The binder covered a histidine-rich surface of 6-carboxy-5,6,7,8-tetrahydropterin synthase from Alphaproteobacteria, formed by strands, loops and short stretches of helix. The binder was an antibody Fv, and residues are numbered sequentially along each chain shown, not by an antibody scheme. All structures and effects on binding were computed predictions, presumably reasonable but never measured.

Target sequence: MFEQSYTFHFEAAHELGANVEDKPDHPYGHIHGHSFEVTVTLAAEDVGETGWVMDFAALKEECARVHARLDHRFLNTIEGLERPTLENIARYIHAVLSQSITDLYAVEVARPSLKERVKFCPVPGR

Starting Fv: VH: EVQLVQSGAEVKKPGESLKISCKGSGYTDSSNILGWVRQMPGKGLEWMGIIDIENSGARYSPSFQGQVTISADKSITTAYLQWSSLKASDTAMYYCARFDFKHFTHLAHWGQGTLVTVSS VL: DIVMTQTPLSSPVTLGQPASISCRSSQSLVDEEGDNDLYWLQQRPGQPPRLLIYEASNRLSGVPDRFSGSGAGTDFTLKISRVEAEDVGVYYCMQVYQLPLTFGGGTKVEIK

This is the structural model for those sequences.
């Protein structure tokens, strides 16, 4: 069994306050910008004739598309990230990458400056 | 160099509609996030809302929610502020300003302002 | 909403003398990174606002070094070490800690 990982970062702001869509007078959380670190992990039982789980150049290209969606943005304005917790960012990235990556095992999102990280692994026991 | 150019001054009557614009240029990064600020005659500054031009996602100050519409056209890098029915109390200077979530120098770049006068 | 209270409302100053403007917030502006999310703006007569100081004490590039910001938590100060004629205008503090963004009421600096 092989696990292949690639790590990239992006800079974005998010607001982690109360949900404001249904309560317009509800207090907002603070606007705060972070460097986010994302680790994408693929898993395979074995490798084929190529000798790899996925071509790293292709993996990097798919991750660059995710980076372009998130980098230098206010995440709360992105559809599907109205509540941009680390958990929801990880789930969002996993959903986007799963459209083009078949062996995607996990997405981990961290805020290195705060030493905080979340790993989303939708397949139990992996 | 970042520049924000707003549409010209407007003189309107109560009940008329209005759409004013703010066009950005010269960004060195891909951030296209603009806010609208109102300044009533002789008064201070009031934040109205923020928009990400790339996805047209807007967030409003509670005081302005339902009173105005903030929208964007990403093809020309332009944000809009729109009233469906103006009131005399909408008479003010309206500024746009850029949010910078990379360097956190928010509102370092301002438009020149659009004076809106609403009188009967 | 976070209330921002500025003092004084008016600050007439002799050319070349110092000016000091205070700003107090209704709650702490310290974010989870430890930065104070307090900004200072200058609005000269007939002009749009101009950013001077970001995150309480950082002078924006191109702003003269006679402008300095200090303070933390709920209490902040903008100082002009030697007022020049071009410094006439209204000064605002602004919190960018949370939405909605809120401004102080302004301090008018004028030459007496």
């Amino acid at each position: 069994m092989f696990e292949q990982s690639y790590t990239f970062h992006f800079e974005a702001a998010h607001e982690l306050g109360a949900n404001v869509e249904d309560k317009p007078d509800h207090p907002y959380g603070h606007i705060h910008g972070h460097s986010f670190e994302v680790t994408v992990t693929l898993a395979a039982e074995d490798v084929g004739e190529t000798g790899w789980v996925m071509d790293f150049a292709a993996l990097k290209e798919e991750c660059a598309r995710v980076h372009a969606r998130l980098d230098h943005r206010f995440l709360n304005t992105i559809e599907g990230l109205e509540r941009p917790t680390l958990e929801n960012i990880a789930r969002y990235i996993h959903a986007v990458l799963s459209q083009s990556i078949t062996d995607l095992y996990a997405v981990e999102v961290a805020r290195p400056s705060l030493k905080e990280r979340v790993k989303f692994c939708p397949v139990p026991g992996r | 160099e970042v520049q924000l150019v707003q549409s010209g001054a407007e003189v309107k009557k109560p009940g008329e509609s209005l759409k004013i614009s703010c066009k950005g240029s010269g960004y060195t990064d891909s951030s296209n996030i603009l806010g609208w600020v109102r300044q009533m005659p002789g008064k201070g500054l009031e934040w109205m809302g923020i928009i990400d031009i790339e996805n047209s996602g807007a967030r409003y100050s509670p005081s302005f929610q339902g009173q105005v519409t903030i929208s964007a056209d990403k093809s020309i890098t332009t944000a809009y502020l729109q009233w469906s029915s103006l009131k005399a109390s909408d008479t003010a200077m309206y500024y746009c300003a850029r949010f910078d979530f990379k360097h956190f120098t928010h509102l370092a770049h301002w438009g020149q302002g659009t004076l809106v006068t609403v009188s009967s | 909403d976070i209330v921002m209270t500025q003092t004084p409302l008016s600050s007439p100053v002799t050319l070349g003398q110092p000016a000091s403007i205070s700003c107090r917030s209704s709650q702490s502006l310290v974010d989870e990174e430890g930065d104070n999310d307090l900004y200072w703006l200058q609005q000269r007569p007939g002009q749009p606002p101009r950013l001077l100081i970001y995150e309480a004490s950082n002078r924006l590039s191109g702003v003269p070094d006679r402008f300095s910001g200090s303070g933390a938590g709920t209490d902040f100060t903008l100082k002009i070490s030697r007022v020049e004629a071009e410094d006439v205008g209204v000064y605002y503090c602004m919190q960018v800690y949370q939405l909605p963004l809120t401004f102080g009421g302004g301090t008018k600096v004028e030459i007496k």

The first variant combined heavy-chain E54N in CDR-H2 with heavy-chain F101V and F104M in CDR-H3. What the original residues touched was unknown, because the starting design could not be placed reliably on the target. The predicted effect was negative. The variant's placement was also uncertain, so no contacts explained the result, and the starting design was retained.

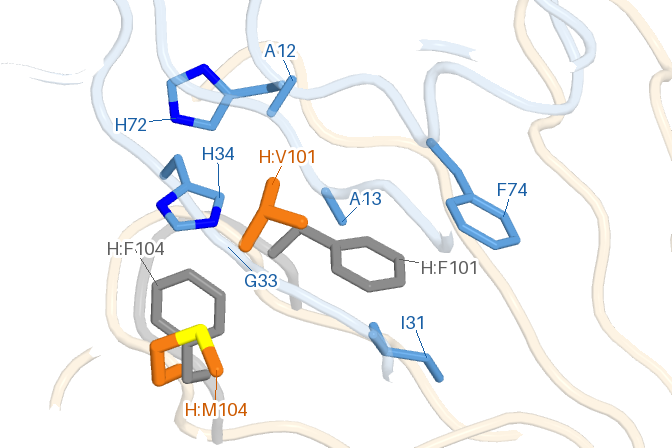
Heavy-chain F101V and F104M are shown with target Ala12, His34 and His72, with old side chains in gray, new ones in orange and target residues in blue. In every panel, a dashed line is a polar contact in that particular model; the text goes by what most predictions agree on, which may be fewer bonds.

Heavy-chain F101T and F104V replaced the same two phenylalanines, whose partners were still undefined, with small, branched side chains. This variant was predicted to bind more weakly than the starting design and was set aside. It too lacked a dependable binding mode. Loss of aromatic surface from CDR-H3, common to both variants, was a possible cause.

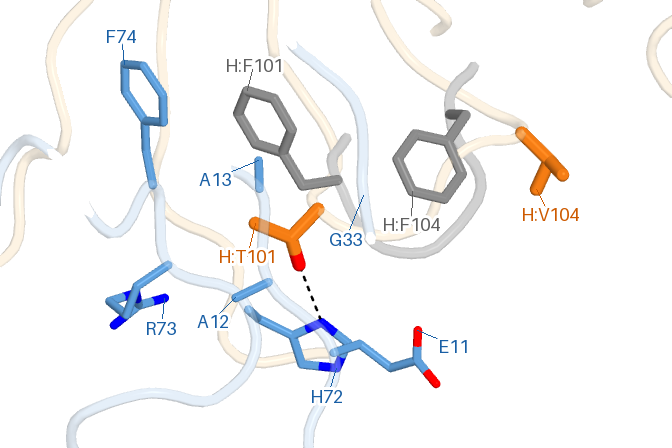
Heavy-chain F101T and F104V are shown with target Glu11, Ala12, Gly33 and His72.

The next variant carried heavy-chain N32G in CDR-H1 and heavy-chain F99H and F104H in CDR-H3, again at positions with no assignable contacts. It was predicted to bind more tightly and became the best design so far, with all three substitutions carried forward. The Fv now took up a defined position. Heavy-chain His104 lay against target Glu11, Gly33 and His34, and hydrogen-bonded to Glu11 and the backbone of His34. Heavy-chain Gly32 only grazed target His72, and heavy-chain His99 made no consistent contact. Histidine keeps a flat ring while adding nitrogens that can hydrogen-bond, which probably suited these polar strand residues, although its contribution was not separated from the others.

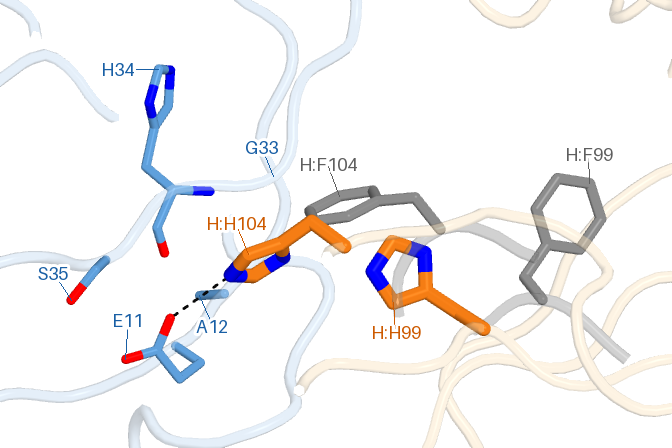
Heavy-chain F104H and F99H are shown with target Glu11, Gly33 and His34.

Heavy-chain F101H was then paired with light-chain Y97S in CDR-L3. Heavy-chain Phe101 had rested against target Glu11, Ala12 and His72. Light-chain Tyr97 had contacted and hydrogen-bonded to target His30, and its backbone had bonded to that of target Ile31. The predicted effect was strongly negative, and the variant could no longer be placed with confidence. Histidine may have been too polar for heavy-chain position 101, or serine too small to replace the light-chain ring.

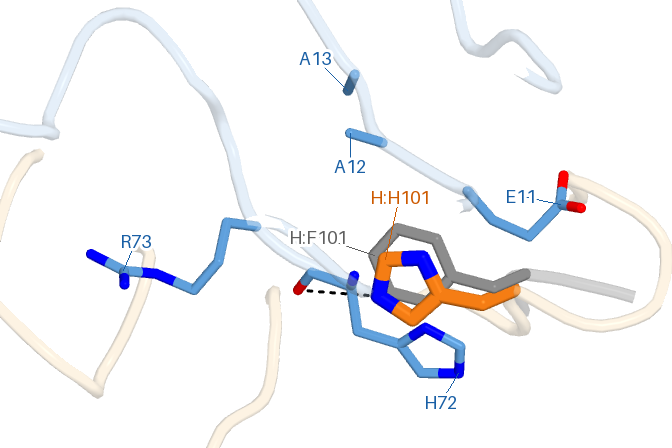
Heavy-chain F101H is shown with target Glu11, Ala12 and His72.

Light-chain N36S in CDR-L1 and L99R in CDR-L3 followed. Light-chain Asn36 had no regular partner on the target, whereas light-chain Leu99 had touched target Ile31. The pair was predicted to improve binding, and both substitutions were kept. Light-chain Arg99 formed a salt bridge with target Glu15, which lost its salt bridge to heavy-chain Arg59, while light-chain Ser36 made no lasting contact. The new arginine may have been better placed to pair with this acidic loop residue, but an indirect effect of the serine could not be excluded.

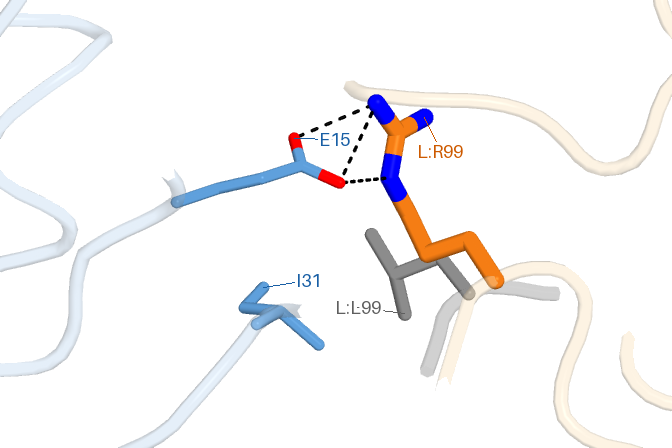
Light-chain L99R is shown with target Glu15 and Ile31.

Another variant combined heavy-chain E54W and F101Q with light-chain D31V. Heavy-chain Glu54 had lain against target Arg73, heavy-chain Phe101 had covered target Glu11, Ala12 and His72, and light-chain Asp31 had just reached target His30. The variant was predicted to bind far more weakly than the best design so far and had no reliable placement. Exchanging the phenyl ring for a flexible amide was a plausible cause, as was placing a bulky tryptophan where an acid had adjoined the target arginine.

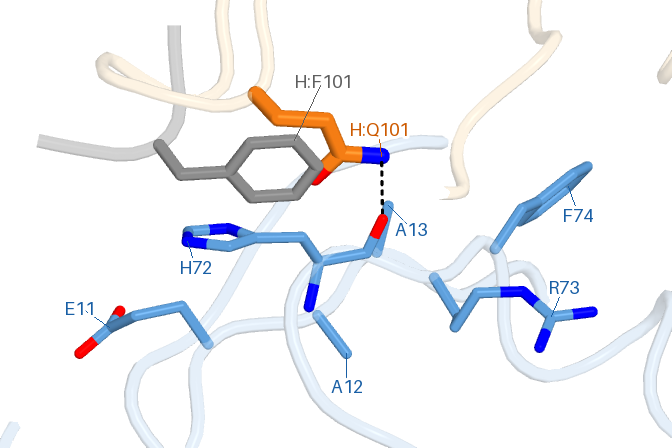
Heavy-chain F101Q is shown with target Glu11, Ala12 and His72.

Heavy-chain D52Y in CDR-H2 was tested with light-chain Q27D in CDR-L1. Heavy-chain Asp52 had sat against target Arg73 and Phe74, forming a salt bridge with Arg73 and hydrogen bonds to the Phe74 backbone and target Thr77. Light-chain Gln27 had only brushed target Asp25. The substitutions were predicted to impair binding severely, and no clear binding mode remained. Tyrosine probably could not fit or satisfy the polar site occupied by the small carboxylate, though the new light-chain acid might also have repelled target Asp25.

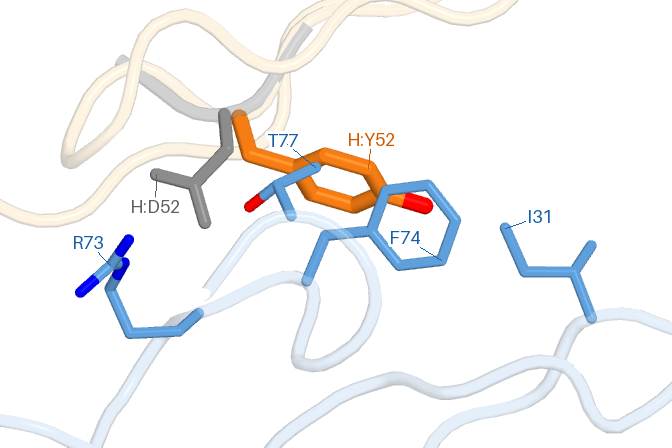
Heavy-chain D52Y, laid onto the earlier design's pose, is shown with target Arg73, Phe74 and Thr77.

Heavy-chain R59M and H104L made two contact residues nonpolar. Heavy-chain Arg59 had touched target Phe74, and heavy-chain His104 had hydrogen-bonded to target Glu11 and the His34 backbone. The predicted effect was negative. Heavy-chain Leu104 still met target Glu11, Gly33 and His34 but made no hydrogen bonds, and heavy-chain Met59 contacted target Phe74 and Asn76. Light-chain Glu32 also shifted from target His32 to Tyr28. Because packing persisted at both substituted sites, the lost histidine bonds were the likeliest explanation.

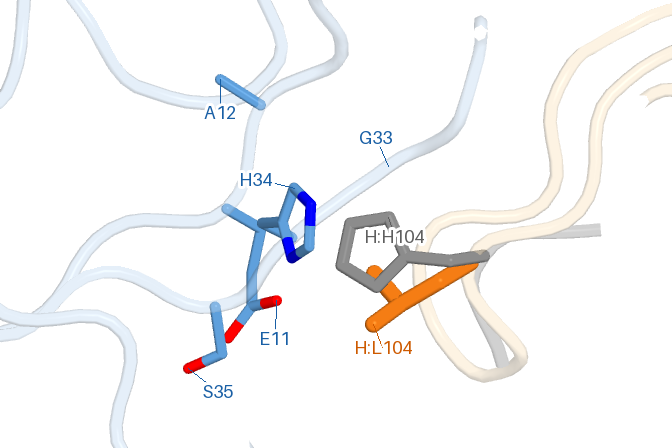
Heavy-chain H104L is shown with target Glu11, Gly33 and His34.

Heavy-chain F101N was next combined with light-chain Y97L. The phenylalanine had contacted target Glu11, Ala12 and His72, and the tyrosine had leaned on target His30. This variant was predicted to bind much more weakly, and its position on the target became uncertain. Every variant lacking heavy-chain Phe101 had now fared poorly, which suggested that the site favored a nonpolar ring, although each had also carried other substitutions.

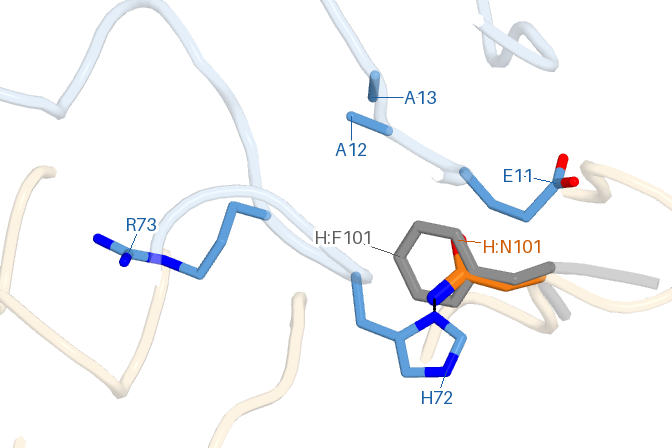
Heavy-chain F101N is shown with target Glu11, Ala12 and His72.

The single substitution heavy-chain H106W enlarged a CDR-H3 residue that had touched target Ile31. The predicted effect was positive, and this variant became the best design so far. Heavy-chain Trp106 retained that contact and also reached target Ala13. Elsewhere, heavy-chain Ser31 came against target His72, heavy-chain Gly32 formed a backbone-to-backbone hydrogen bond with the same residue, and light-chain Glu33 gained a hydrogen bond to target His34. The larger indole probably covered the small hydrophobic patch more fully and helped the neighboring loops settle.

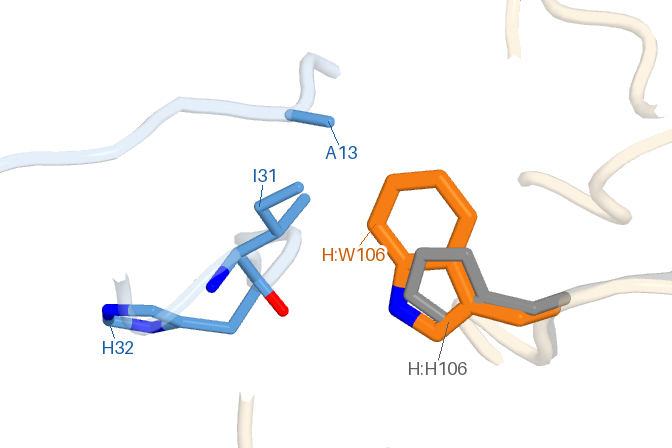
Heavy-chain H106W is shown with target Ala13, Ile31 and His32.

On that background, heavy-chain W106Y was paired with light-chain E33Q. The tryptophan had spanned target Ala13 and Ile31, while the glutamate had hydrogen-bonded to target His34 and Ser113 and touched target Leu114. The pair was predicted to impair binding. Heavy-chain Tyr106 contacted target Ile31 and His32 but not Ala13, and light-chain Gln33 kept only the contact with target Leu114. Tyrosine, like histidine, seemed too narrow to span the patch, and the neutral amide may have been a poorer hydrogen-bond acceptor than the carboxylate. Either loss could have accounted for the result.

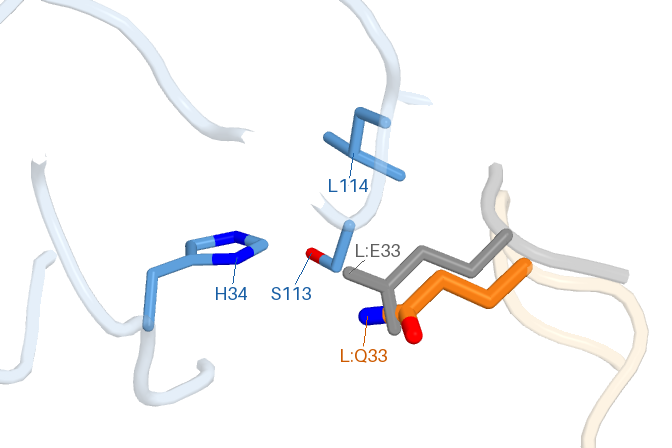
Light-chain E33Q is shown with target His34, Ser113 and Leu114.

Heavy-chain D29H, I50V and N55Y were introduced together. The aspartate had lain close to the like charge of target Asp71, the isoleucine had packed against target Phe74, and the asparagine had hydrogen-bonded to the side chain and backbone of target Thr77. The predicted effect was strongly negative. Heavy-chain His29 hydrogen-bonded to target His72, and heavy-chain Tyr55 bonded to the backbone of target Arg69 while contacting Arg73, Thr77 and Ile78. However, heavy-chain Val50 scarcely reached target Phe74, and heavy-chain Asp52 lost its salt bridge. Heavy-chain Ser31 traded its contact with target His72 for a hydrogen bond to Arg73, and the backbone bond of heavy-chain Gly32 disappeared. The new contacts apparently did not compensate for disturbing the existing network.

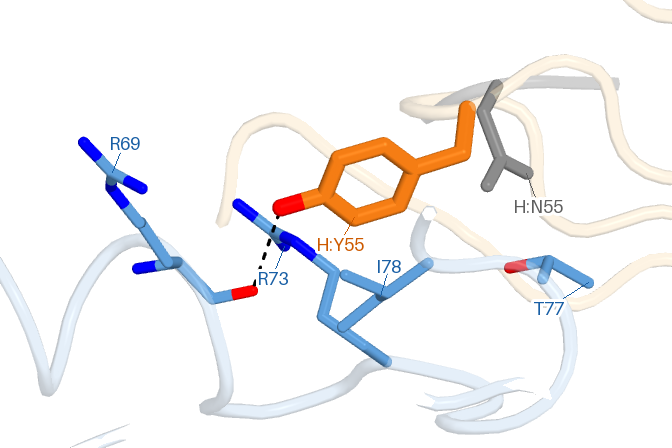
Heavy-chain N55Y is shown with target Arg69, Arg73, Thr77 and Ile78.

Heavy-chain D52R, made alone, replaced the aspartate that had paired with target Arg73 and hydrogen-bonded to target Thr77 and the Phe74 backbone. The variant was predicted to bind far more weakly and could not be positioned reliably. A long, positive side chain presumably crowded the site and repelled the target arginine. Together with the earlier tyrosine variant, this pointed to a preference for a small acid.

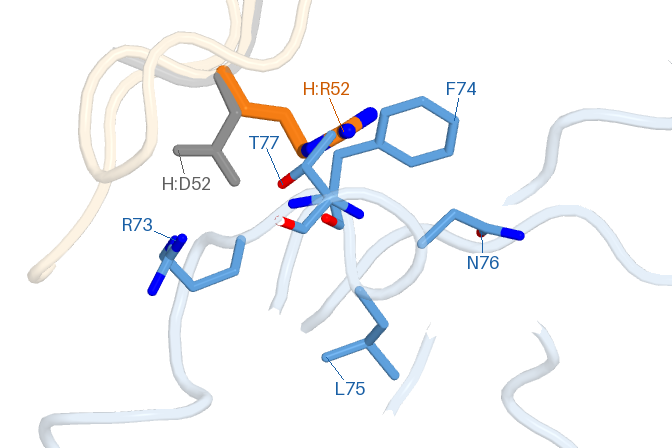
Heavy-chain D52R, laid onto the earlier design's pose, is shown with target Arg73, Phe74 and Thr77.

Heavy-chain R59H was combined with light-chain Q98R. Heavy-chain Arg59 had rested on target Phe74, and light-chain Gln98 had skimmed the target loop from Pro27 to His30. These substitutions were predicted to impair binding. Heavy-chain His59 still touched target Phe74, while light-chain Arg98 hydrogen-bonded to the backbones of target Pro24, His26 and Gly29. However, heavy-chain Gly32 and light-chain Glu33 lost their bonds to target His72 and His34, respectively, and heavy-chain Asp52 no longer packed against target Phe74. Engaging the loop may have drawn the Fv away from these contacts, although the heavy-chain substitution could also have contributed.

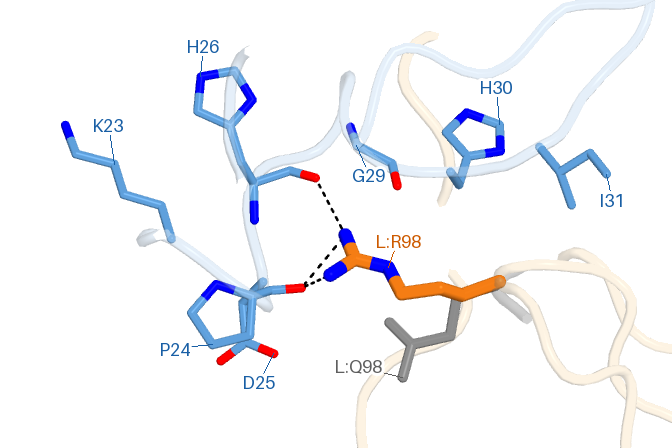
Light-chain Q98R is shown with target Pro24, His26 and Gly29.

The best design overall carried heavy-chain N32G, F99H, F104H and H106W with light-chain N36S and L99R. It was predicted to bind far more tightly than the starting design, and its interface was modelled with moderate confidence.

Final Fv: VH: EVQLVQSGAEVKKPGESLKISCKGSGYTDSSGILGWVRQMPGKGLEWMGIIDIENSGARYSPSFQGQVTISADKSITTAYLQWSSLKASDTAMYYCARHDFKHHTWLAHWGQGTLVTVSS VL: DIVMTQTPLSSPVTLGQPASISCRSSQSLVDEEGDSDLYWLQQRPGQPPRLLIYEASNRLSGVPDRFSGSGAGTDFTLKISRVEAEDVGVYYCMQVYQRPLTFGGGTKVEIK

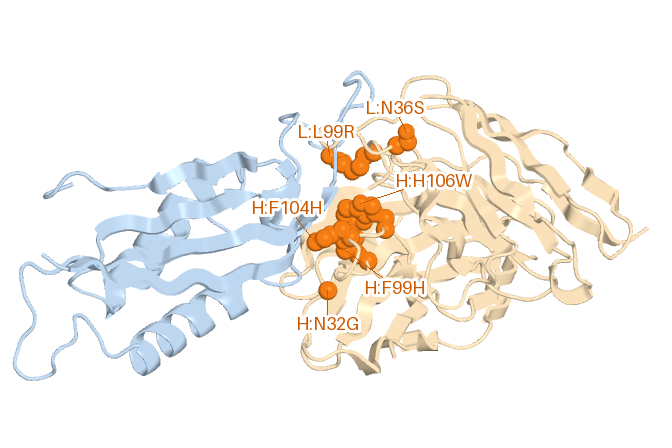
The whole final complex is shown with the target in pale blue, the binder in pale orange and the side chains that differ from the start as orange spheres.

Against this target, the predictions favored distinct rings in heavy-chain CDR-H3: nonpolar Phe101 against target Glu11, Ala12 and His72, hydrogen-bonding His104 at target Glu11 and His34, and broad Trp106 across target Ala13 and Ile31. Along the target segment from His72 to Thr77, they favored a small acid at heavy-chain position 52, supported by hydrogen bonds from heavy-chain Asn55 and the Gly32 backbone, and by heavy-chain Ile33 and Ile50 against target Phe74. The preferred light-chain residues were acidic Glu33 at target His34 and Ser113, aromatic Tyr97 at target His30, and basic Arg99 opposite target Glu15. Only the preferences at heavy-chain positions 52 and 106 were tested by single substitutions. The predictions disfavored variants with bulk or positive charge at heavy-chain position 52, smaller or more polar residues at heavy-chain position 101, nonpolar residues at heavy-chain position 104, or new peripheral contacts gained at the expense of established hydrogen bonds and salt bridges.